How does a binder grip a greasy patch that is ringed with positive charge? On the mRNA interferase HigB, a bacterial toxin that cuts RNA, the site offers leucines, an isoleucine and a tyrosine on helices, bordered by lysines and arginines. A partner has to cover the hydrocarbon while accommodating those charges. All the structures and binding effects described here come from computation, and none has been measured.

The target sequence: MRVISKKALLDFIKRHPGARSALLTWYSLAQACLAYGYNDLKQTFAGVDYVPPQYTVFDVGGNRFRIVAAIHYNRQSIFVRHVMTHAEYDLWTRKNLNS

The starting binder, a nanobody numbered sequentially along its chain: DVQLVESGGGLVQAGGSLRVSCAASGRTDRILAMGWFRQAPGKEREFVAAIRWRSGSTYYADSVKGRFTISRDSAKNTVYLQMNSLKPEDTAVYYCAADVVFESINLEYEDAYDYWGQGTQVTVSS

A model of the two together, with the target as the first chain:
Amino acid sequence: MRVISKKALLDFIKRHPGARSALLTWYSLAQACLAYGYNDLKQTFAGVDYVPPQYTVFDVGGNRFRIVAAIHYNRQSIFVRHVMTHAEYDLWTRKNLNS
Amino acid sequence: DVQLVESGGGLVQAGGSLRVSCAASGRTDRILAMGWFRQAPGKEREFVAAIRWRSGSTYYADSVKGRFTISRDSAKNTVYLQMNSLKPEDTAVYYCAADVVFESINLEYEDAYDYWGQGTQVTVSS
Repeated sequence: MRVISKKALLDFIKRHPGARSALLTWYSLAQACLAYGYNDLKQTFAGVDYVPPQYTVFDVGGNRFRIVAAIHYNRQSIFVRHVMTHAEYDLWTRKNLNS
Repeated sequence: DVQLVESGGGLVQAGGSLRVSCAASGRTDRILAMGWFRQAPGKEREFVAAIRWRSGSTYYADSVKGRFTISRDSAKNTVYLQMNSLKPEDTAVYYCAADVVFESINLEYEDAYDYWGQGTQVTVSS
């Protein structure tokens, strides 16, 4: 699938250099992945959750990091919305999903 | 982090040849691929050619295959586009682009590239 865009990943690595290897692996898998729905993603990604109505959340680097994406399966495109540490993601969910 | 500067554009008659260059500076150790795109007035920017930095593997748009050749000089961190048998429809601003850090499978897409040059004008007169 197309990953749109690499900027969020590059910016996160600048803030968190230890994320580089995990994000490189995720990017490679995401590009090679052919998925037509959430259940297809689970064949490629061990840590992935659907967060309705619009988010798919990837656990990356042994749960150290989260990628929040919007996926357009008909366009084979992954829109990266946020890249966060586990702690940042927990805070984000309280502010954005539980209000 | 990576700066790209195109040069070598100009005016040339149809059937002629022109070579454009793109010099990379800064964190050039991170470059995985370089590409050329072009934008004609009133049109969307389109893929022209790309080269993988380490392997030297090359990729071309169908409209330029057999006429254009992409090459690189790794010592100078420079990519070249040799344009032969030029046609008026090749008239465009030619942009250099670099793919860094995250290796992109599909080099024909603009979102594969992280850094862009300012462009160089190529004009082919009939």

Most of the modelled contact comes from the nanobody's CDR3 loop. Its Phe102 sits among the target's helices, Asp99 and Asp114 pair with target Lys6, and Tyr109 and Asp111 meet target Arg2. From the framework, Asp1 reaches target Lys14. This design begins as the current lead, and each candidate is built from, and compared with, the lead of the moment.

What happens with V101L and I105P together? The binder's Val101 rests against target Leu10, while Ile105 lies against target Gln31 and hydrogen-bonds to it through the backbone. Computed binding goes down sharply, and no reliable bound arrangement emerges. Proline lacks a backbone NH and restricts a loop's shape, so it could disturb the link to Gln31, but its effect can't be separated from that of the larger leucine.

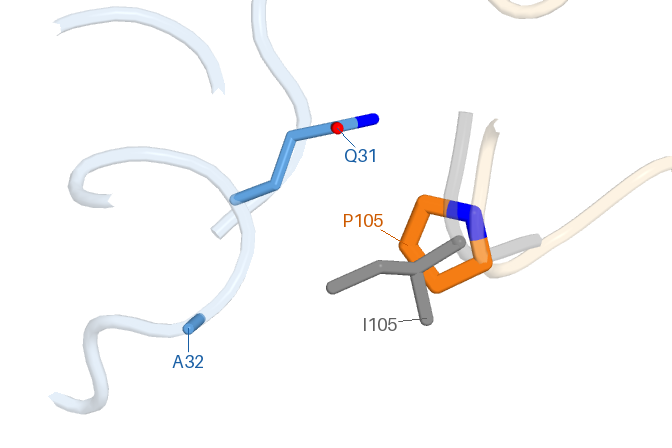
I105P near target Gln31 and Ala32, with the old side chain in gray, the new one in orange and target residues in blue. Throughout, dashed lines are the polar contacts of just the one model drawn; the text goes by what most predictions agree on, which may be fewer bonds.

How about E103Y? The binder's Glu103 touches the target only through a backbone hydrogen bond to Gln31. Predicted binding is essentially unchanged, so the lead stays as it is. Tyrosine keeps the same bond and adds no contact, which suggests that the main chain does the work here.

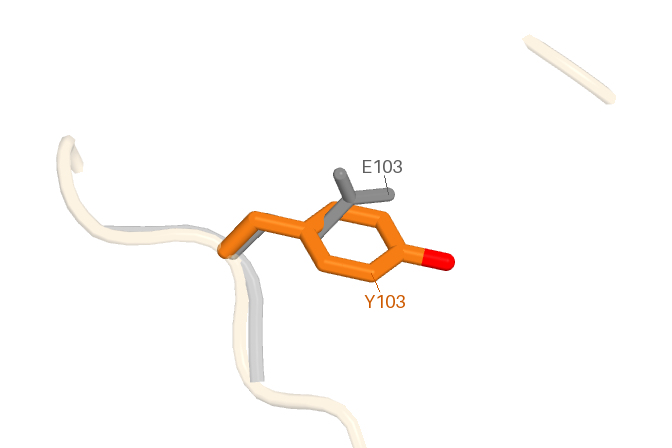
E103Y, with no target residue near enough to be drawn.

What does Y109G do? The ring of the binder's Tyr109 lies against Arg2, on a strand of the target. The substitution is predicted to diminish binding greatly, leaving no dependable model of the complex. Aromatic rings make good partners for arginine's long, flat-ended side chain. Glycine probably both removes that surface and loosens the loop.

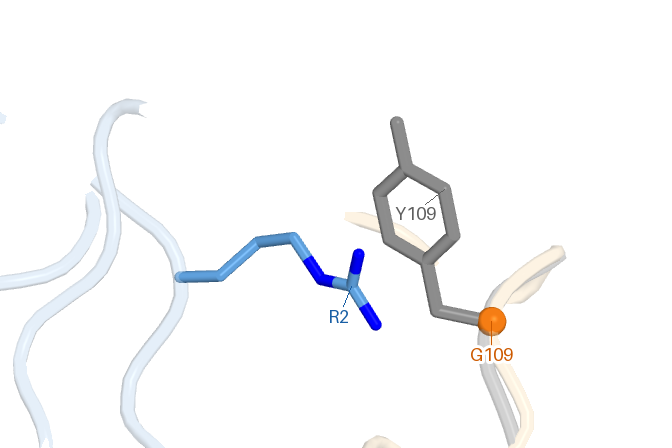
Y109G beside target Arg2, with the variant laid onto the earlier design's pose.

How does the site respond to F102W? The binder's Phe102 touches target Lys6, Leu9, Leu10, Ile13, Leu23, Leu24 and Tyr27, and its backbone hydrogen-bonds to Lys6. This candidate comes out far behind in the prediction and cannot be placed on the target with confidence. Tryptophan is also aromatic, but its double ring may be too bulky for this hydrophobic pocket.

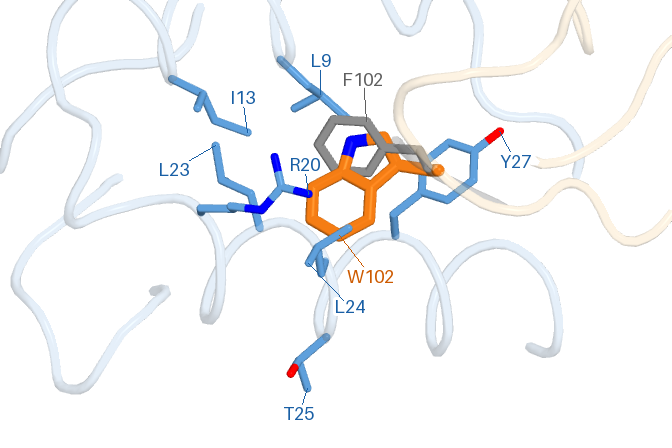
F102W among target Leu9, Ile13, Leu23, Leu24 and Tyr27, with the variant laid onto the earlier design's pose.

What follows from S104V? The binder's Ser104 hydrogen-bonds to target Lys6 and Tyr27. Computed binding goes up, and this candidate becomes the current lead. Valine gives up both bonds and leans on Lys6, and the backbone bond from Phe102 to Lys6 also disappears. Lysine has a hydrocarbon stem beneath its charge, and covering it may be worth more than hydrogen bonds that water could supply equally well.

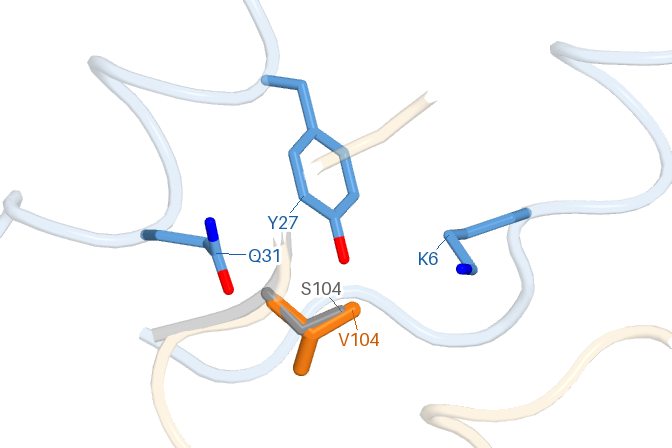
S104V with target Lys6, Tyr27 and Gln31.

What about R30D, over in CDR1? The binder's Arg30 sits close to target Arg20, positive against positive. The substitution is predicted to boost binding, and it joins Val104 in the current lead. Asp30 forms a salt bridge with Arg20, and the binder's Val101 now touches that arginine too. The likely explanation is that a repulsion has become an attraction.

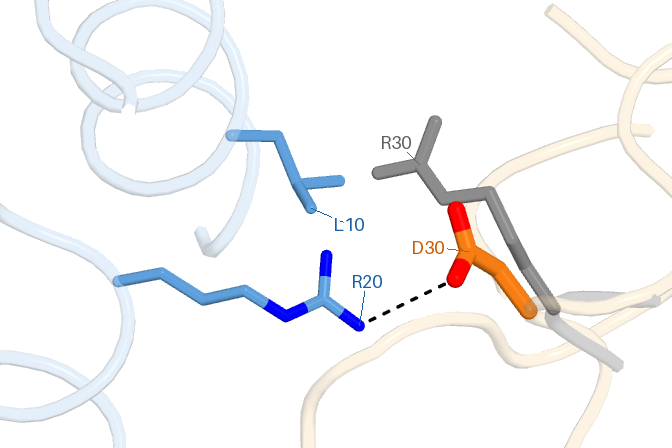
R30D with target Arg20 and Leu10.

How do V100F and V101K fare as a pair? In the current lead, both valines rest on target Leu10, and Val101 also touches Arg20. Computed binding goes down steeply, with no trustworthy docked structure. A large ring might crowd Leu10, and a lysine would bring positive charge near Arg20. Either or both could be responsible.

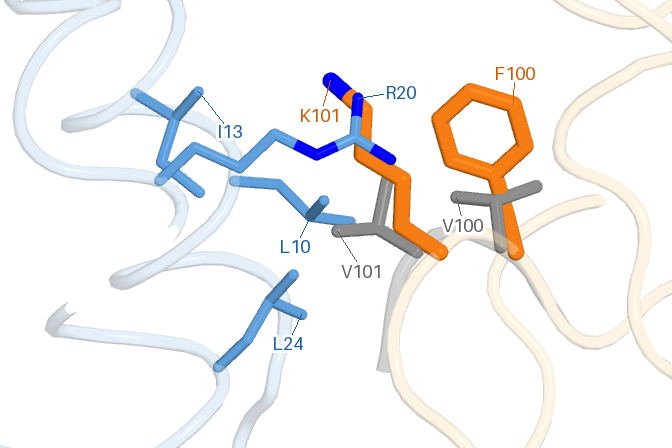
V100F and V101K near target Leu10, Ile13, Arg20 and Leu24.

What is the effect of F102S? The binder's Phe102 still fills the pocket lined by target Leu9, Leu10, Ile13, Leu23 and Leu24, alongside Lys6 and Tyr27. The candidate falls far behind in the prediction and finds no convincing position on the target. A small, polar serine would presumably leave that hydrophobic space unfilled.

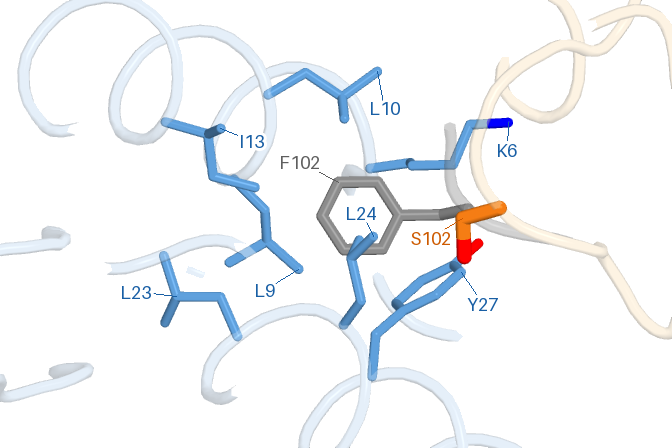
F102S with target Lys6, Leu9, Leu10, Ile13, Leu23, Leu24 and Tyr27.

And D111G? The binder's Asp111 makes a salt bridge with target Arg2, the same residue that Tyr109 lies against. This substitution is predicted to diminish binding severely, and the modelled complex becomes unreliable. Glycine cannot pair with the arginine, and its flexibility may also unsettle the loop.

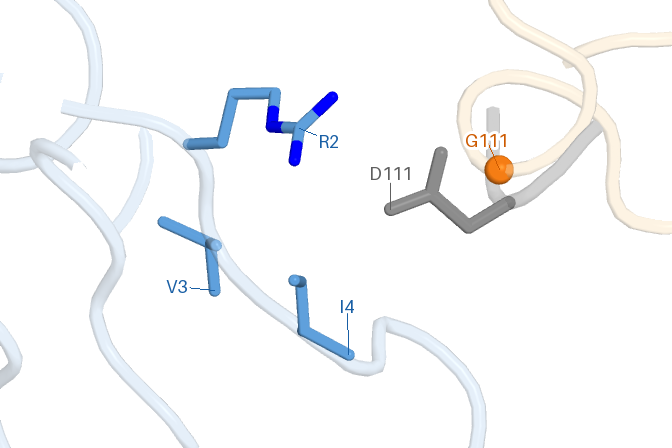
D111G beside target Arg2, Val3 and Ile4.

What does V104S do now that Asp30 is present? The lead's Val104 rests on target Lys6. Computed binding goes down. Serine recovers its hydrogen bonds to Lys6 and Tyr27, and the Phe102 backbone bond to Lys6 returns, while Val101 loses touch with Arg20. This agrees with the earlier comparison and suggests that nonpolar contact is worth more here than extra hydrogen bonds.

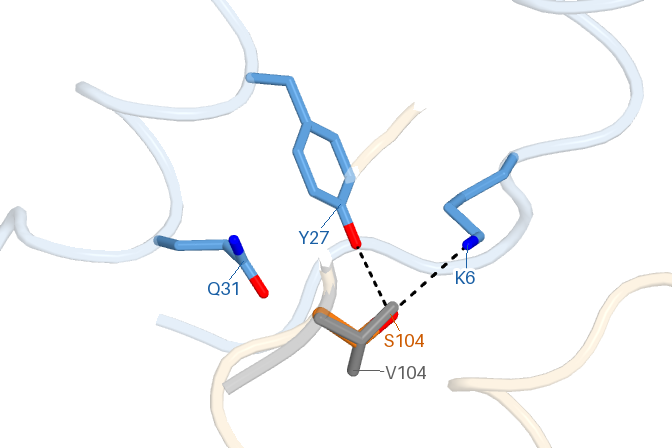
V104S with target Lys6, Tyr27 and Gln31.

How does V104Q compare? It replaces the same valine, lying against target Lys6, with a longer, neutral amide. The candidate comes out behind in the prediction. Gln104 hydrogen-bonds to target Tyr27 but no longer rests on Lys6, and the new bond apparently does not repay that loss.

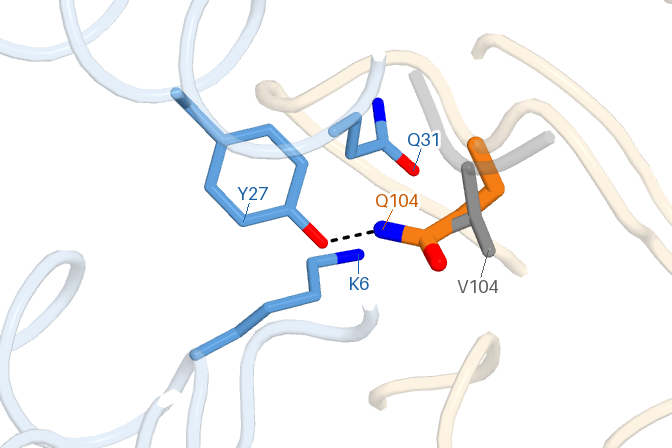
V104Q alongside target Lys6, Tyr27 and Gln31.

What happens when E103Y is combined with Y109W? The binder's Glu103 has its backbone bond to target Gln31, and Tyr109 lies against target Arg2. The pair comes out ahead in the prediction, and both substitutions pass into the current lead. Tyr103 keeps the backbone bond and Trp109 keeps the contact with Arg2, so no new partner explains the gain. Tryptophan's broader face may cover the arginine better, and E103Y alone made little difference earlier. Still, Y109W is not tested by itself, so the credit belongs to the pair.

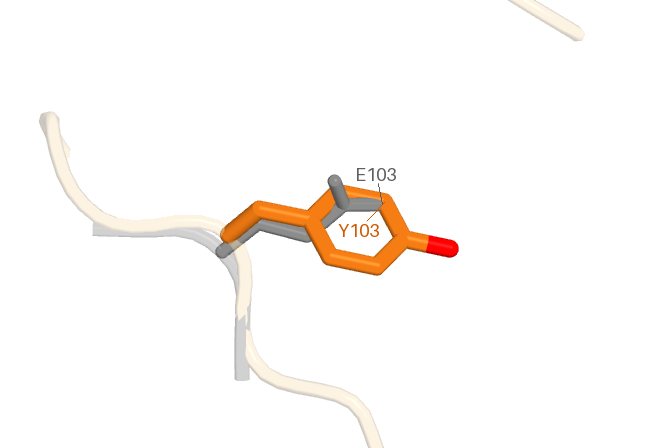
The E103Y substitution, with no target residue close enough to appear.

What comes of V104E? The binder's Val104 rests on target Lys6, and the substitution puts a negative charge beside that lysine. Computed binding goes down. Yet Glu104 forms a salt bridge with Lys6, hydrogen-bonds to Tyr27 and lies against both, so the contacts alone don't explain the result. Lys6 already has the binder's Asp99 and Asp114 as partners, and another acid may gain too little to cover the cost of shedding its water.

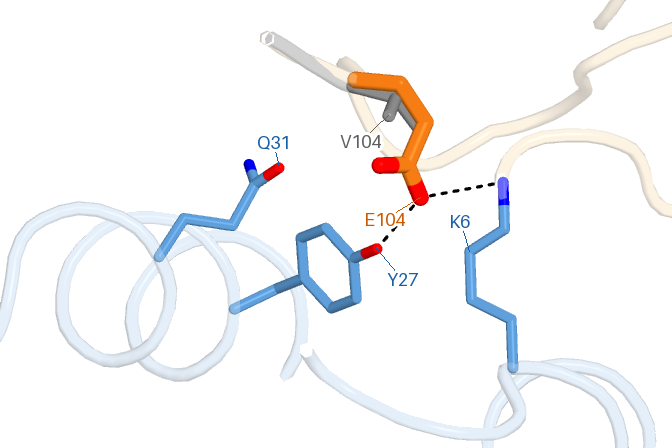
V104E with target Lys6, Tyr27 and Gln31.

How does F102S behave with Tyr103 and Trp109 in place? Phe102 makes the same contacts as before, across the target's leucines, Ile13, Lys6 and Tyr27. Serine is again predicted to diminish binding greatly, and again no credible complex forms. The gains elsewhere apparently cannot make up for an empty pocket.

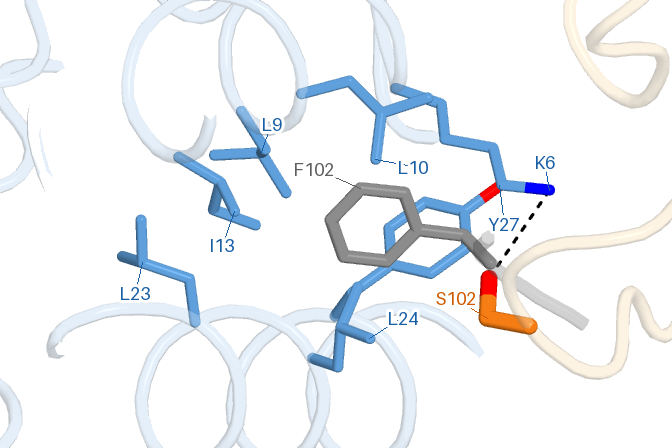
F102S amid target Lys6, Leu9, Leu10, Ile13, Leu23, Leu24 and Tyr27.

What about D30P with V100I? The binder's Asp30 pairs with target Arg20, and Val100 touches target Leu10. This candidate comes out behind in the prediction. Neither Pro30 nor Ile100 holds a lasting contact with the target, although the binder's Asp29 takes over the salt bridge to Arg20. That replacement may be an imperfect one, or the missing Leu10 contact may matter; the two cannot be told apart here.

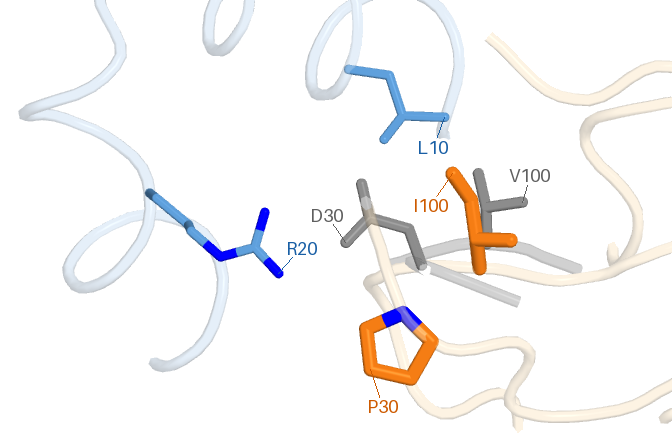
D30P and V100I near target Arg20 and Leu10.

How do F102L and Y103D perform together? The lead's Phe102 occupies the hydrophobic pocket, and Tyr103 bonds to target Gln31 through its backbone. Computed binding goes down by a wide margin. Asp103 keeps that bond. Leu102 stays in the pocket and gains a backbone bond to Lys6, but no longer reaches Ile13 or Leu23. Elsewhere in the binder, Val104 picks up target Tyr27 and Val100 lets go of Leu10. An underfilled pocket is a plausible cause, though the aspartate may contribute.

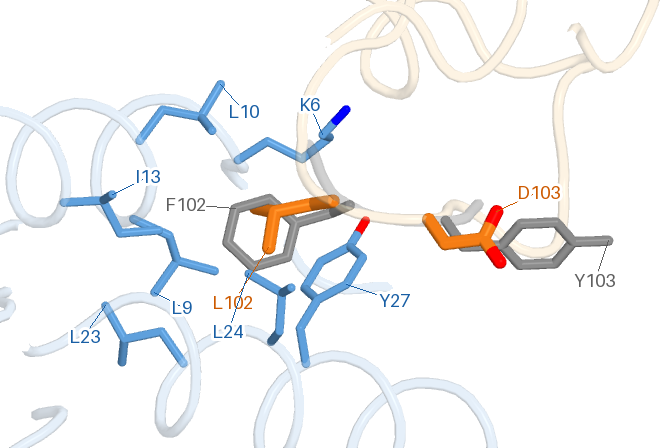
F102L and Y103D with target Lys6, Leu9, Leu10, Ile13, Leu23, Leu24 and Tyr27.

What if F102L is paired with D30M instead? This alters both the ring in the pocket and the acid that pairs with target Arg20. The combination is predicted to diminish binding heavily. Met30 makes no stable contact, and Leu102 again misses target Ile13 and Leu23, with the same shifts at Val100 and Val104. The repeated pattern suggests that leucine fills the pocket poorly, but the lost salt bridge could share the blame.

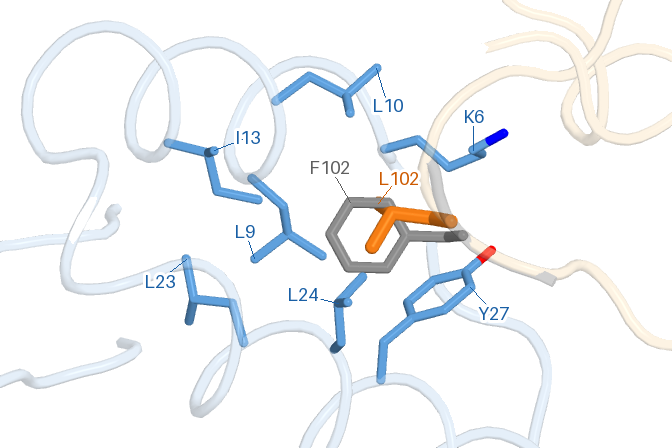
F102L among target Lys6, Leu9, Leu10, Ile13, Leu23, Leu24 and Tyr27.

Where do F102M and V104T lead? The binder's Phe102 spans the pocket as far as target Ile13, and Val104 leans on Lys6. The candidate comes out well behind in the prediction. Met102 keeps the pocket contacts except Ile13, while Thr104 trades its contact with Lys6 for a hydrogen bond to Tyr27. The backbones of Met102 and Val100 bond to Lys6, and Asp114 presses closer to it, but Val100 leaves Leu10 and the Asp30 salt bridge to Arg20 is lost. A flexible chain replacing the ring and a hydroxyl at 104 may each carry a cost.

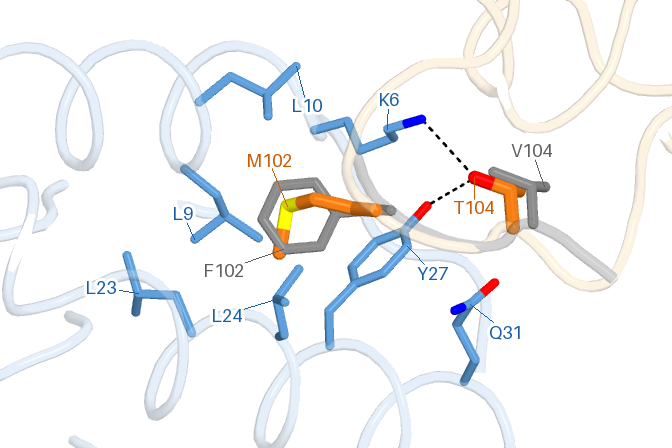
F102M and V104T with target Lys6, Leu9, Leu10, Leu23, Leu24, Tyr27 and Gln31.

What is the result of V101L with Y103E? The binder's Val101 touches target Leu10 and Arg20, and Tyr103 has its backbone bond to Gln31. Computed binding goes down. Leu101 keeps Leu10 but exchanges Arg20 for Leu24, Glu103 retains the backbone bond, and Phe102 regains its backbone bond to Lys6. Glutamate and tyrosine at 103 were about level earlier, which casts some suspicion on the leucine, though that comparison was made in a different background.

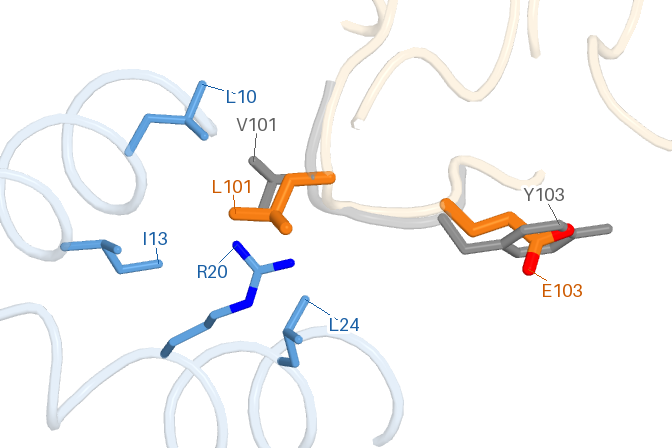
V101L and Y103E with target Leu10, Ile13, Arg20 and Leu24.

The best design overall carries R30D, E103Y, S104V and Y109W. It comes out far ahead of the starting nanobody in the prediction, with a confidently modelled interface.

Its sequence: DVQLVESGGGLVQAGGSLRVSCAASGRTDDILAMGWFRQAPGKEREFVAAIRWRSGSTYYADSVKGRFTISRDSAKNTVYLQMNSLKPEDTAVYYCAADVVFYVINLEWEDAYDYWGQGTQVTVSS

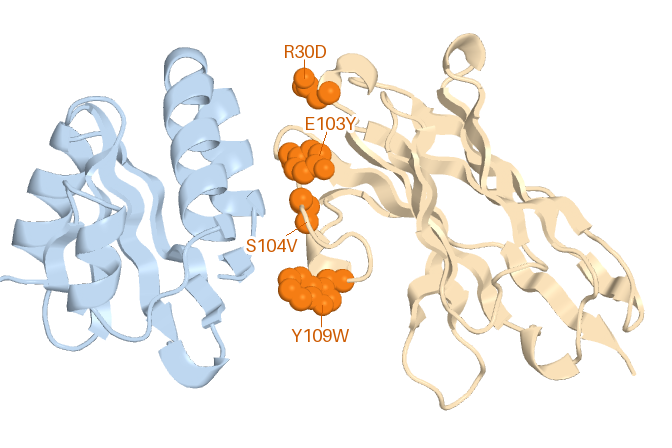
The whole final complex, with the target in pale blue, the binder in pale orange and the side chains that differ from the start as orange spheres.

So what does HigB want from a binder? The predictions favor phenylalanine at binder position 102, filling the pocket formed by target Leu9, Leu10, Ile13, Leu23, Leu24 and Tyr27. Tryptophan and serine are strongly disfavored there, as is every candidate containing leucine or methionine at that spot. Around the ring they favor compact nonpolar side chains: valines at 100 and 101 against Leu10, and valine at 104 against Lys6, in preference to serine, glutamine or glutamate.

At the positive rim, the predictions favor acids in particular places: Asp30 for target Arg20, Asp111 for Arg2, and the untested Asp99 and Asp114 for Lys6 and Asp1 for Lys14. Arg2 also appears to want an aromatic face at 109, which is tryptophan in the best design, accompanied by Tyr103. Positions 103 and 105 hold target Gln31 through their backbones. The things to avoid, on these predictions, are positive charge near Arg20, glycine at 109 or 111, possibly proline at 105, and giving up a close nonpolar contact just to add a hydrogen bond or salt bridge.